Engineer: The target is an OmpA-like domain-containing protein from Gammaproteobacteria: MKQLTLIILFLTGINVAYAQTTLPFPTTEAEIVQALTPQPDSQRQRKGFGTEGKGVKAIRDDNPKVGALILFDFNSAQIKSESYSLLREFANALQGGLSDTQIIIAGHTDNSGTEAYNLKLSKQRARAVRAFLISAYDIADNRLTIKAFGESQPIETNNTESGQMKNRRVEFIRE

The starting nanobody, numbered sequentially rather than by an antibody scheme, is: EVQLVESGGGLVQAGGSLRLSCVASGIFLGDGIFAWYRQPPGNERDWVATIGDDVTFYADSVKGRFTVSRDNAKNTLYLQMNSLEPEDTATYYCWDGDDKIWGQGTLVTVSS

The predicted pose of the binder on its target:
């Protein structure tokens, strides 16, 4: 009977769509701006026959978002200095090509530890990233809000170190 | 009324130490983002250090020499400055990131 569960998840098309929309991890200002710029729709048509269109597309609910592998001390929200250059690229993007945007900073963990602990840790890490951008780069505080998901939103398997590393991430989400 | 008042500045010889204080009234310093900035004579204001809930950040020019901290019982933000150099000469300001309020500044002069 385990096949029925697998078939339902595999055949819904949800797996295919999510497999095609991998979270990008840009590391330069230009890549960050590009990844957080919504794609324009094609023209909408109409009906005519008449017309119609519709809007197809498709792309609603999909706010642009990117991941960042920001390094923290073990069990801590203290940002390691190795990540300052990446955060500078995000700050430069927010001061330049994204200067008119509202951004959610979302914290995530792997599945090591309890859910309650990881929810708190992810919140503290998102706050730390926000605090760094506001103070070191003078990003307006009302442009940056935080969310915290702990371990509840993995993007890779937690059964490998490589997957856990990608799950231990901060996401920047354009509202 | 929200106020931030810096103190502890003065004249100190190179290699010396100084501790600046920033006393807050009208807000609670135990919550939020607070920072120290400095303005060297004739120059723009530069970021020095930040303290958030459980984290601190430092500009590269002061890392290892300066330490930011706070005492919630006294509602006071501190900047401990060690191994001072003449290039650290500036007016030092504390800053409340949430309310965007600056203190009045305290002058630090480092002589050789």

Analyst: The structures are computed models, so every effect on binding is a prediction, not a measurement.

Engineer: What does V55I do? The binder's Val55, in CDR2, rests against the target's Ala77, Gln78 and Ala128.

Analyst: Predicted binding is essentially unchanged, so valine stays. Ile55 touches both alanines but no longer Gln78. The extra carbon seems to be tolerated without finding anything useful to cover.

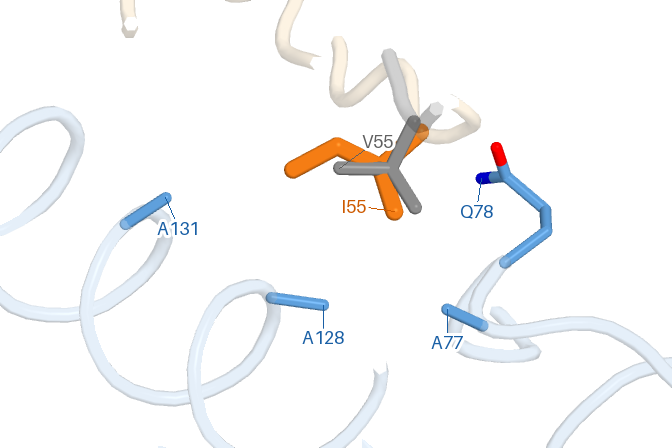
V55I is shown with the old side chain in gray, the new one in orange, and target Ala77, Gln78, Ala128 and Ala131 in blue. Here and below, any dashes link polar atoms that lie close in one sampled model; the discussion ignores those that don't recur across predictions.

Engineer: In CDR1, Ile33 lies against Ala131 on a target helix. How does I33V fare?

Analyst: It is expected to reduce affinity, and isoleucine is kept. The variant cannot be placed reliably on the target. Valine is one carbon shorter, and may fall short of a partner as small as alanine.

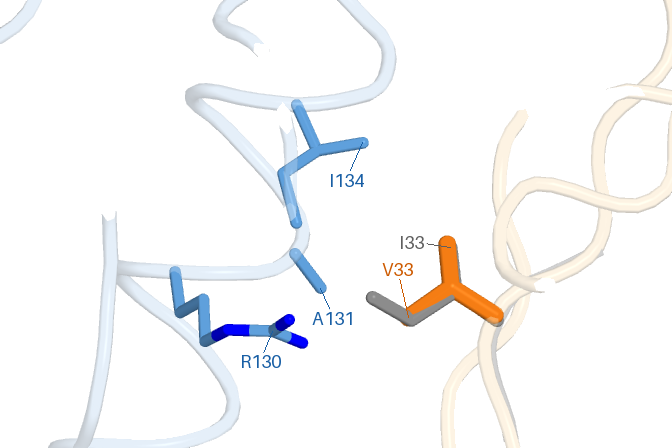
I33V is shown beside target Arg130, Ala131 and Ile134.

Engineer: Phe57 in CDR2 touches the target's Ile79, Ala128, Ala131 and Phe132. What about F57Y?

Analyst: The predicted effect is negative, so phenylalanine remains. The new contacts are uncertain, but those target side chains are all nonpolar. Tyrosine's hydroxyl may crowd them, or give up water without gaining a hydrogen bond in return.

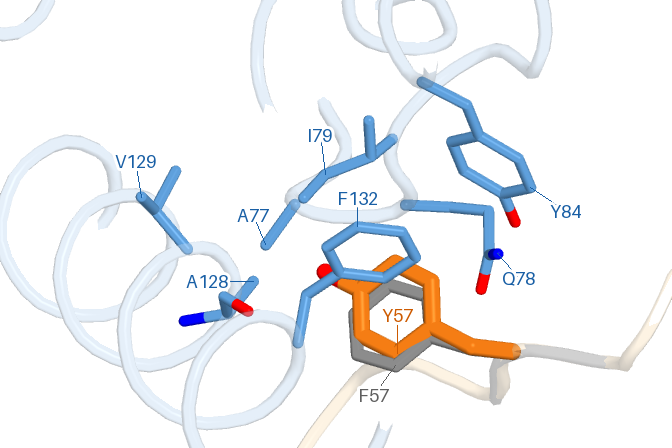
F57Y is laid onto the earlier design's pose, among target Ala77, Gln78, Ile79, Tyr84, Ala128, Val129 and Phe132.

Engineer: And K100N? Lys100 in CDR3 forms a salt bridge with the target's Asp141.

Analyst: That substitution is expected to hurt and is dropped. No dependable bound arrangement emerges. Asparagine is shorter and neutral, so losing the charge pair is the likely cost.

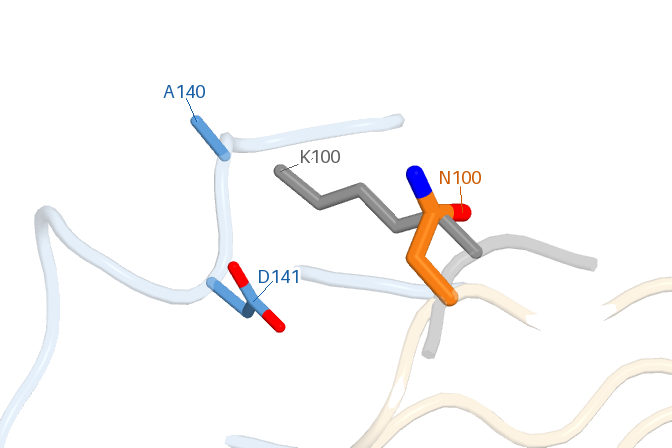
K100N appears with target Ala140 and Asp141.

Engineer: Thr50 in CDR2 both touches and hydrogen-bonds to the target's Ser135. What happens with T50I?

Analyst: It is computed to be unfavorable, so threonine stays. Where this variant sits is unclear. Isoleucine keeps the branched shape but is larger and has no hydroxyl, which probably makes it a poorer partner for serine.

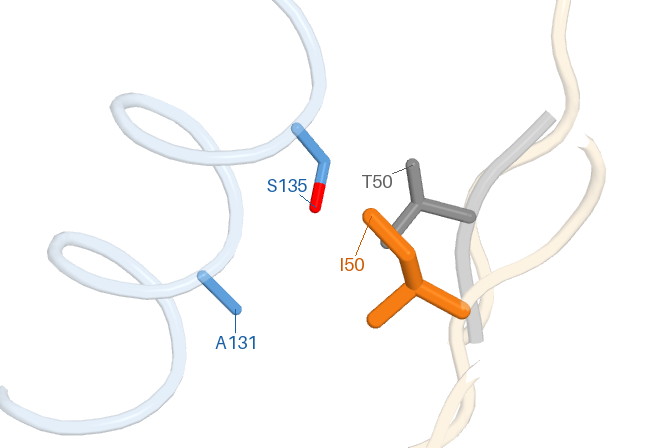
T50I is drawn next to target Ala131 and Ser135.

Engineer: Asp53 in CDR2 makes a salt bridge with the target's Arg127. How does D53E compare?

Analyst: It is predicted to boost binding, and this variant becomes the best design so far. Glu53 keeps the salt bridge, while the binder's Val55 loses contact with target Gln78. The longer, more flexible side chain may bring the same charge to the arginine with less strain.

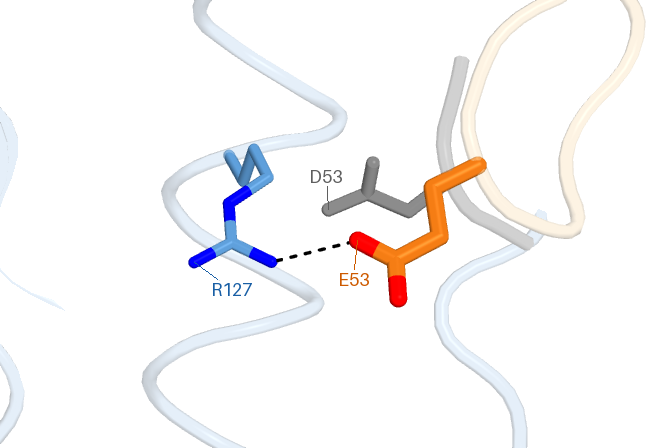
D53E is shown with target Arg127.

Engineer: With Glu53 in place, the binder's Phe57 touches target Ile79, Tyr84, Ala128, Ala131 and Phe132. What does F57I do?

Analyst: It is expected to reduce affinity sharply, and is discarded. Its contacts cannot be assigned with confidence. Nonpolar character alone appears insufficient here: taken with the tyrosine variant, this suggests that the patch prefers a broad aromatic ring with no polar tip.

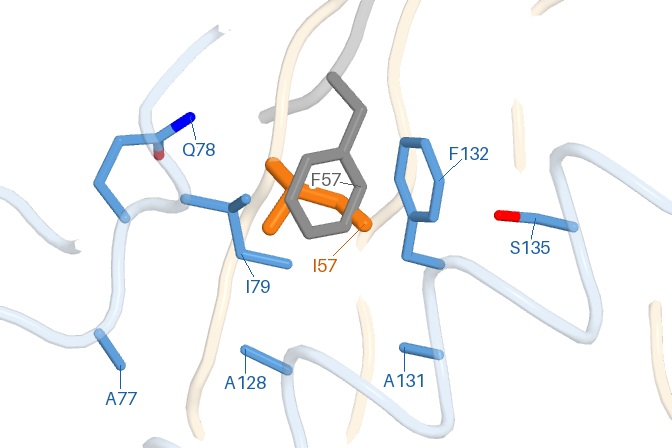
F57I appears among target Ala77, Gln78, Ile79, Ala128, Ala131, Phe132 and Ser135.

Engineer: Asp99 in CDR3 has no consistent contact with the target. What about D99H?

Analyst: The predicted effect is positive, so His99 joins Glu53 in the best design so far. Histidine has no lasting partner either. Elsewhere, the binder's Val55 regains target Gln78, and its Lys100 settles against target Asp141. Removing a negative charge beside Lys100 might ease that pairing, but direct contacts do not explain the result.

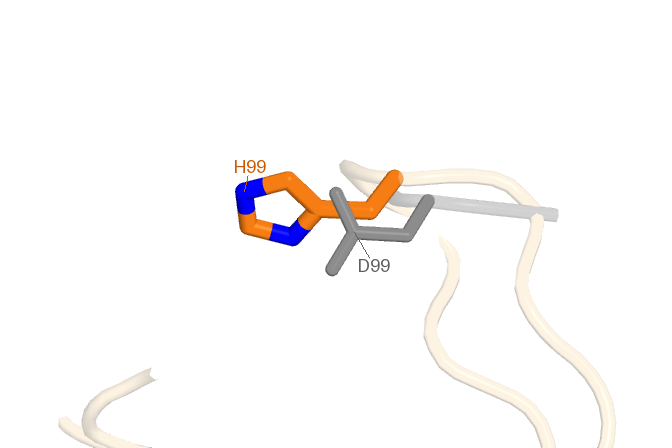
D99H is shown with no target residue near enough to draw.

Engineer: How does T50Y fare, at the binder threonine that touches and hydrogen-bonds to target Ser135?

Analyst: It is predicted to diminish binding greatly, and Thr50 is retained. The model offers no trustworthy placement. Tyrosine has a hydroxyl, but carries it at the far end of a bulky ring. Both replacements tried here point to a need for a small hydrogen-bonding side chain.

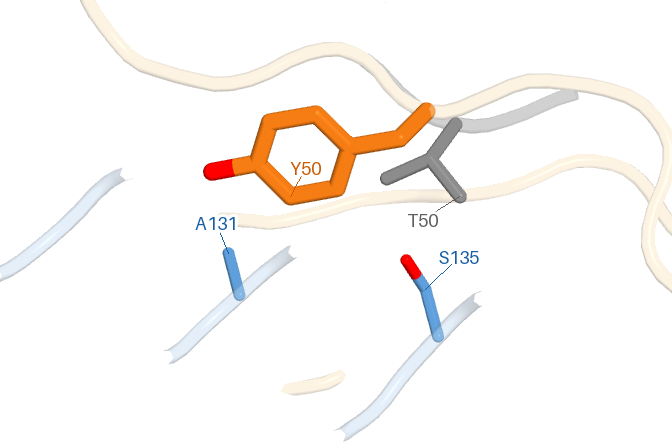
T50Y is shown beside target Ala131 and Ser135.

Engineer: Gly97 in CDR3 only grazes the target's Asp141. What comes of G97N?

Analyst: The computed effect is about neutral, so glycine stays. Asn97 hydrogen-bonds to Asp141, but close packing is lost between binder Trp95 and target Ser135, and between binder Lys100 and Asp141. The gain and the losses may cancel.

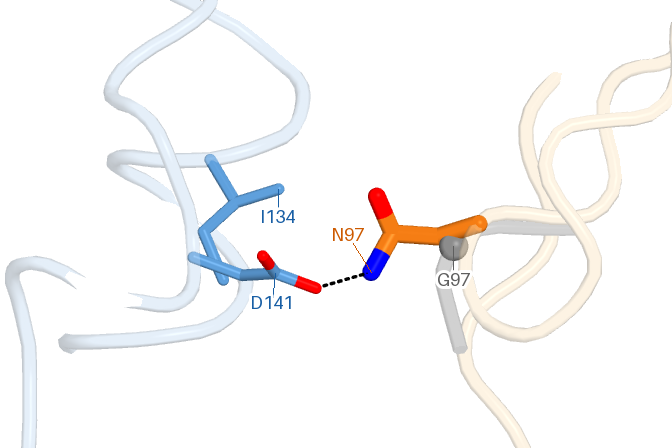
G97N is drawn with target Ile134 and Asp141.

Engineer: What about I33N, where the binder's isoleucine leans on target Ala131?

Analyst: It is computed to be strongly unfavorable and is not kept. Asn33 merely brushes the target's Arg130 and Ala131, and binder Val55 loses target Gln78. Since valine also scores below the original, this position probably needs both isoleucine's reach and its nonpolar surface.

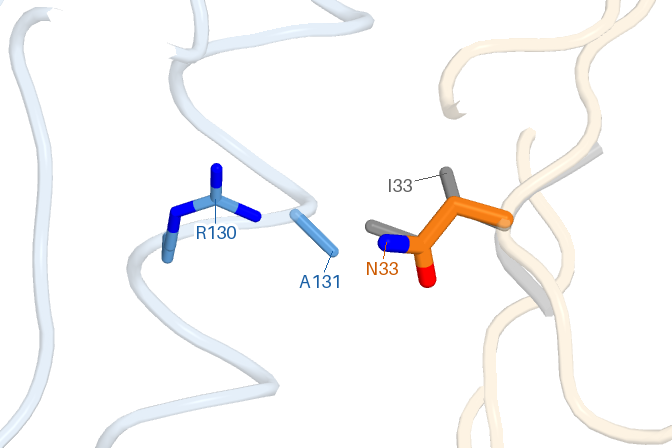
I33N appears next to target Arg130 and Ala131.

Engineer: Thr56 in CDR2 hydrogen-bonds through its backbone to the target's Gln78. What does T56L do?

Analyst: It is expected to hurt, so threonine remains. The backbone bond survives, but the neighboring Val55 loses its contacts with target Ala77 and Gln78. Threonine branches close to the backbone and favors an extended chain, so it may help hold this stretch of the binder in position.

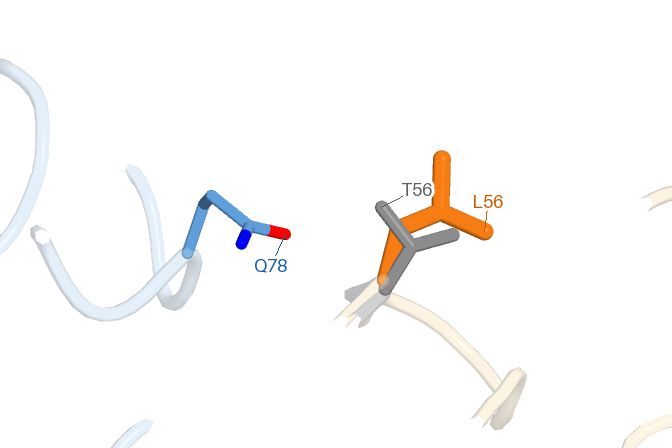
T56L is shown with target Gln78.

Engineer: Gly52 in CDR2 has no regular partner on the target. How does G52V compare?

Analyst: It is expected to enhance affinity greatly, and Val52 is carried into the best design so far. Valine sits against target Ala131, while the adjacent binder Glu53 gains a hydrogen bond to target Gln124 and close contact with Arg127. The binder's Phe57 gives up Ala131, and its Lys100 fits less closely against target Asp141. Valine plausibly fills space that glycine leaves empty over the helix, and may also steady the loop.

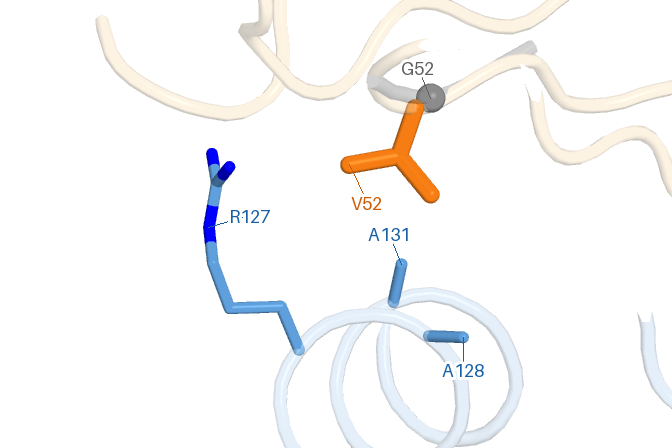
G52V is drawn with target Arg127, Ala128 and Ala131.

Engineer: In that design, the binder's Val55 touches target Ala77, Gln78 and Ala128. What happens with V55S?

Analyst: Expected affinity hardly moves, and valine is kept. Ser55 trades those contacts for a hydrogen bond to the backbone of Ala77, while binder Glu53 loses its bond to target Gln124. The new polar contact seems roughly to make up for what is lost.

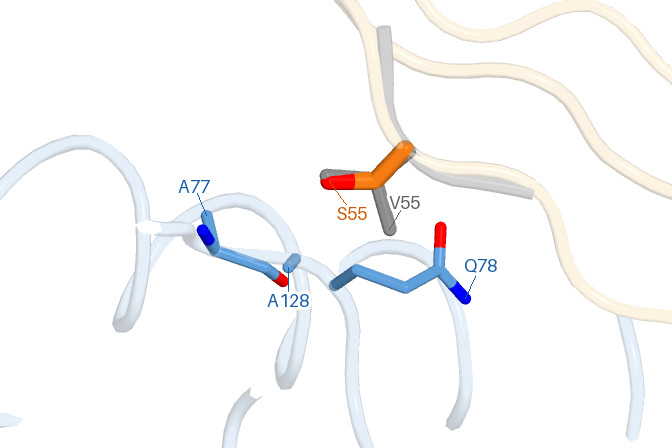
V55S appears beside target Ala77, Gln78 and Ala128.

Engineer: And V55E, replacing the same valine against target Ala77, Gln78 and Ala128?

Analyst: This one is predicted to diminish binding, so Val55 stays. Glu55 touches Ala77 and Gln78 but not Ala128, and forms no salt bridge. Serine also leaves Ala128 and is tolerated, so the likelier cost is a long, charged side chain with no partner.

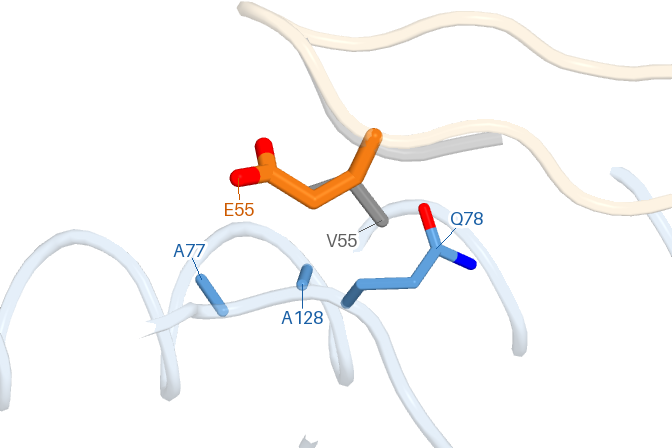
V55E is shown near target Ala77, Gln78 and Ala128.

Engineer: The binder's Val52 rests on target Ala131. What about V52I?

Analyst: Predicted binding stays about level, and the substitution is not adopted. Ile52 keeps Ala131 and also reaches target Arg127. Valine may already supply most of the benefit of filling this space.

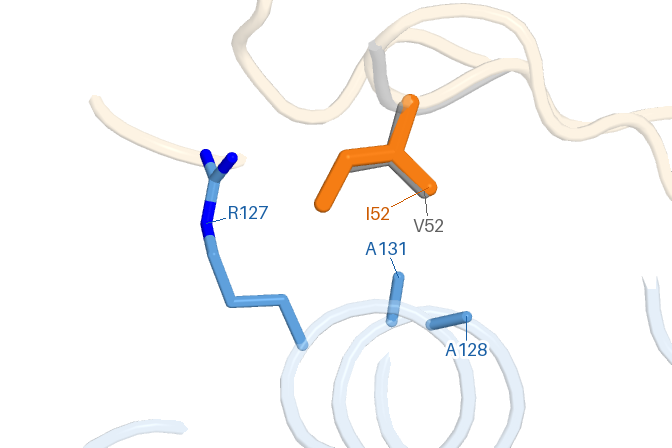
V52I is drawn beside target Arg127, Ala128 and Ala131.

Engineer: Which design is best overall?

Analyst: The one carrying G52V, D53E and D99H. It is predicted to bind far better than the starting nanobody, with a confidently modeled interface. Its sequence is: EVQLVESGGGLVQAGGSLRLSCVASGIFLGDGIFAWYRQPPGNERDWVATIVEDVTFYADSVKGRFTVSRDNAKNTLYLQMNSLEPEDTATYYCWDGDHKIWGQGTLVTVSS

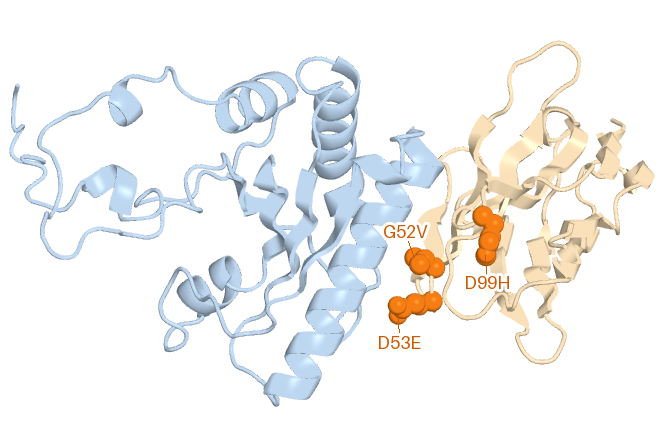
The whole final complex has the target in pale blue, the binder in pale orange, and the side chains changed by G52V, D53E and D99H as orange spheres.

Engineer: What does this target want from a binder?

Analyst: The predictions favor close nonpolar cover around the target's Ala128, Ala131 and Phe132. On the binder, that means isoleucine at 33, valine or isoleucine at 52, and phenylalanine at 57, whose ring also reaches target Ile79 and Tyr84. At target Ser135 they favor the small hydroxyl-bearing Thr50. The binder's Tyr37, Trp47 and Trp95 also meet that serine, though no variant tests them.

Around this center, the predictions favor complementary charges: binder Glu53 for target Arg127, which also pairs with the untested binder Asp31, and binder Lys100 for target Asp141. Histidine is preferred to aspartate at binder position 99, and threonine to leucine at 56, both perhaps for indirect reasons. Position 55 accepts valine, isoleucine or serine.

The substitutions to avoid, on these predictions, are shorter or polar residues at 33, larger ones at 50, glutamate at 55, losing the ring or adding a hydroxyl at 57, and removing the positive charge at 100.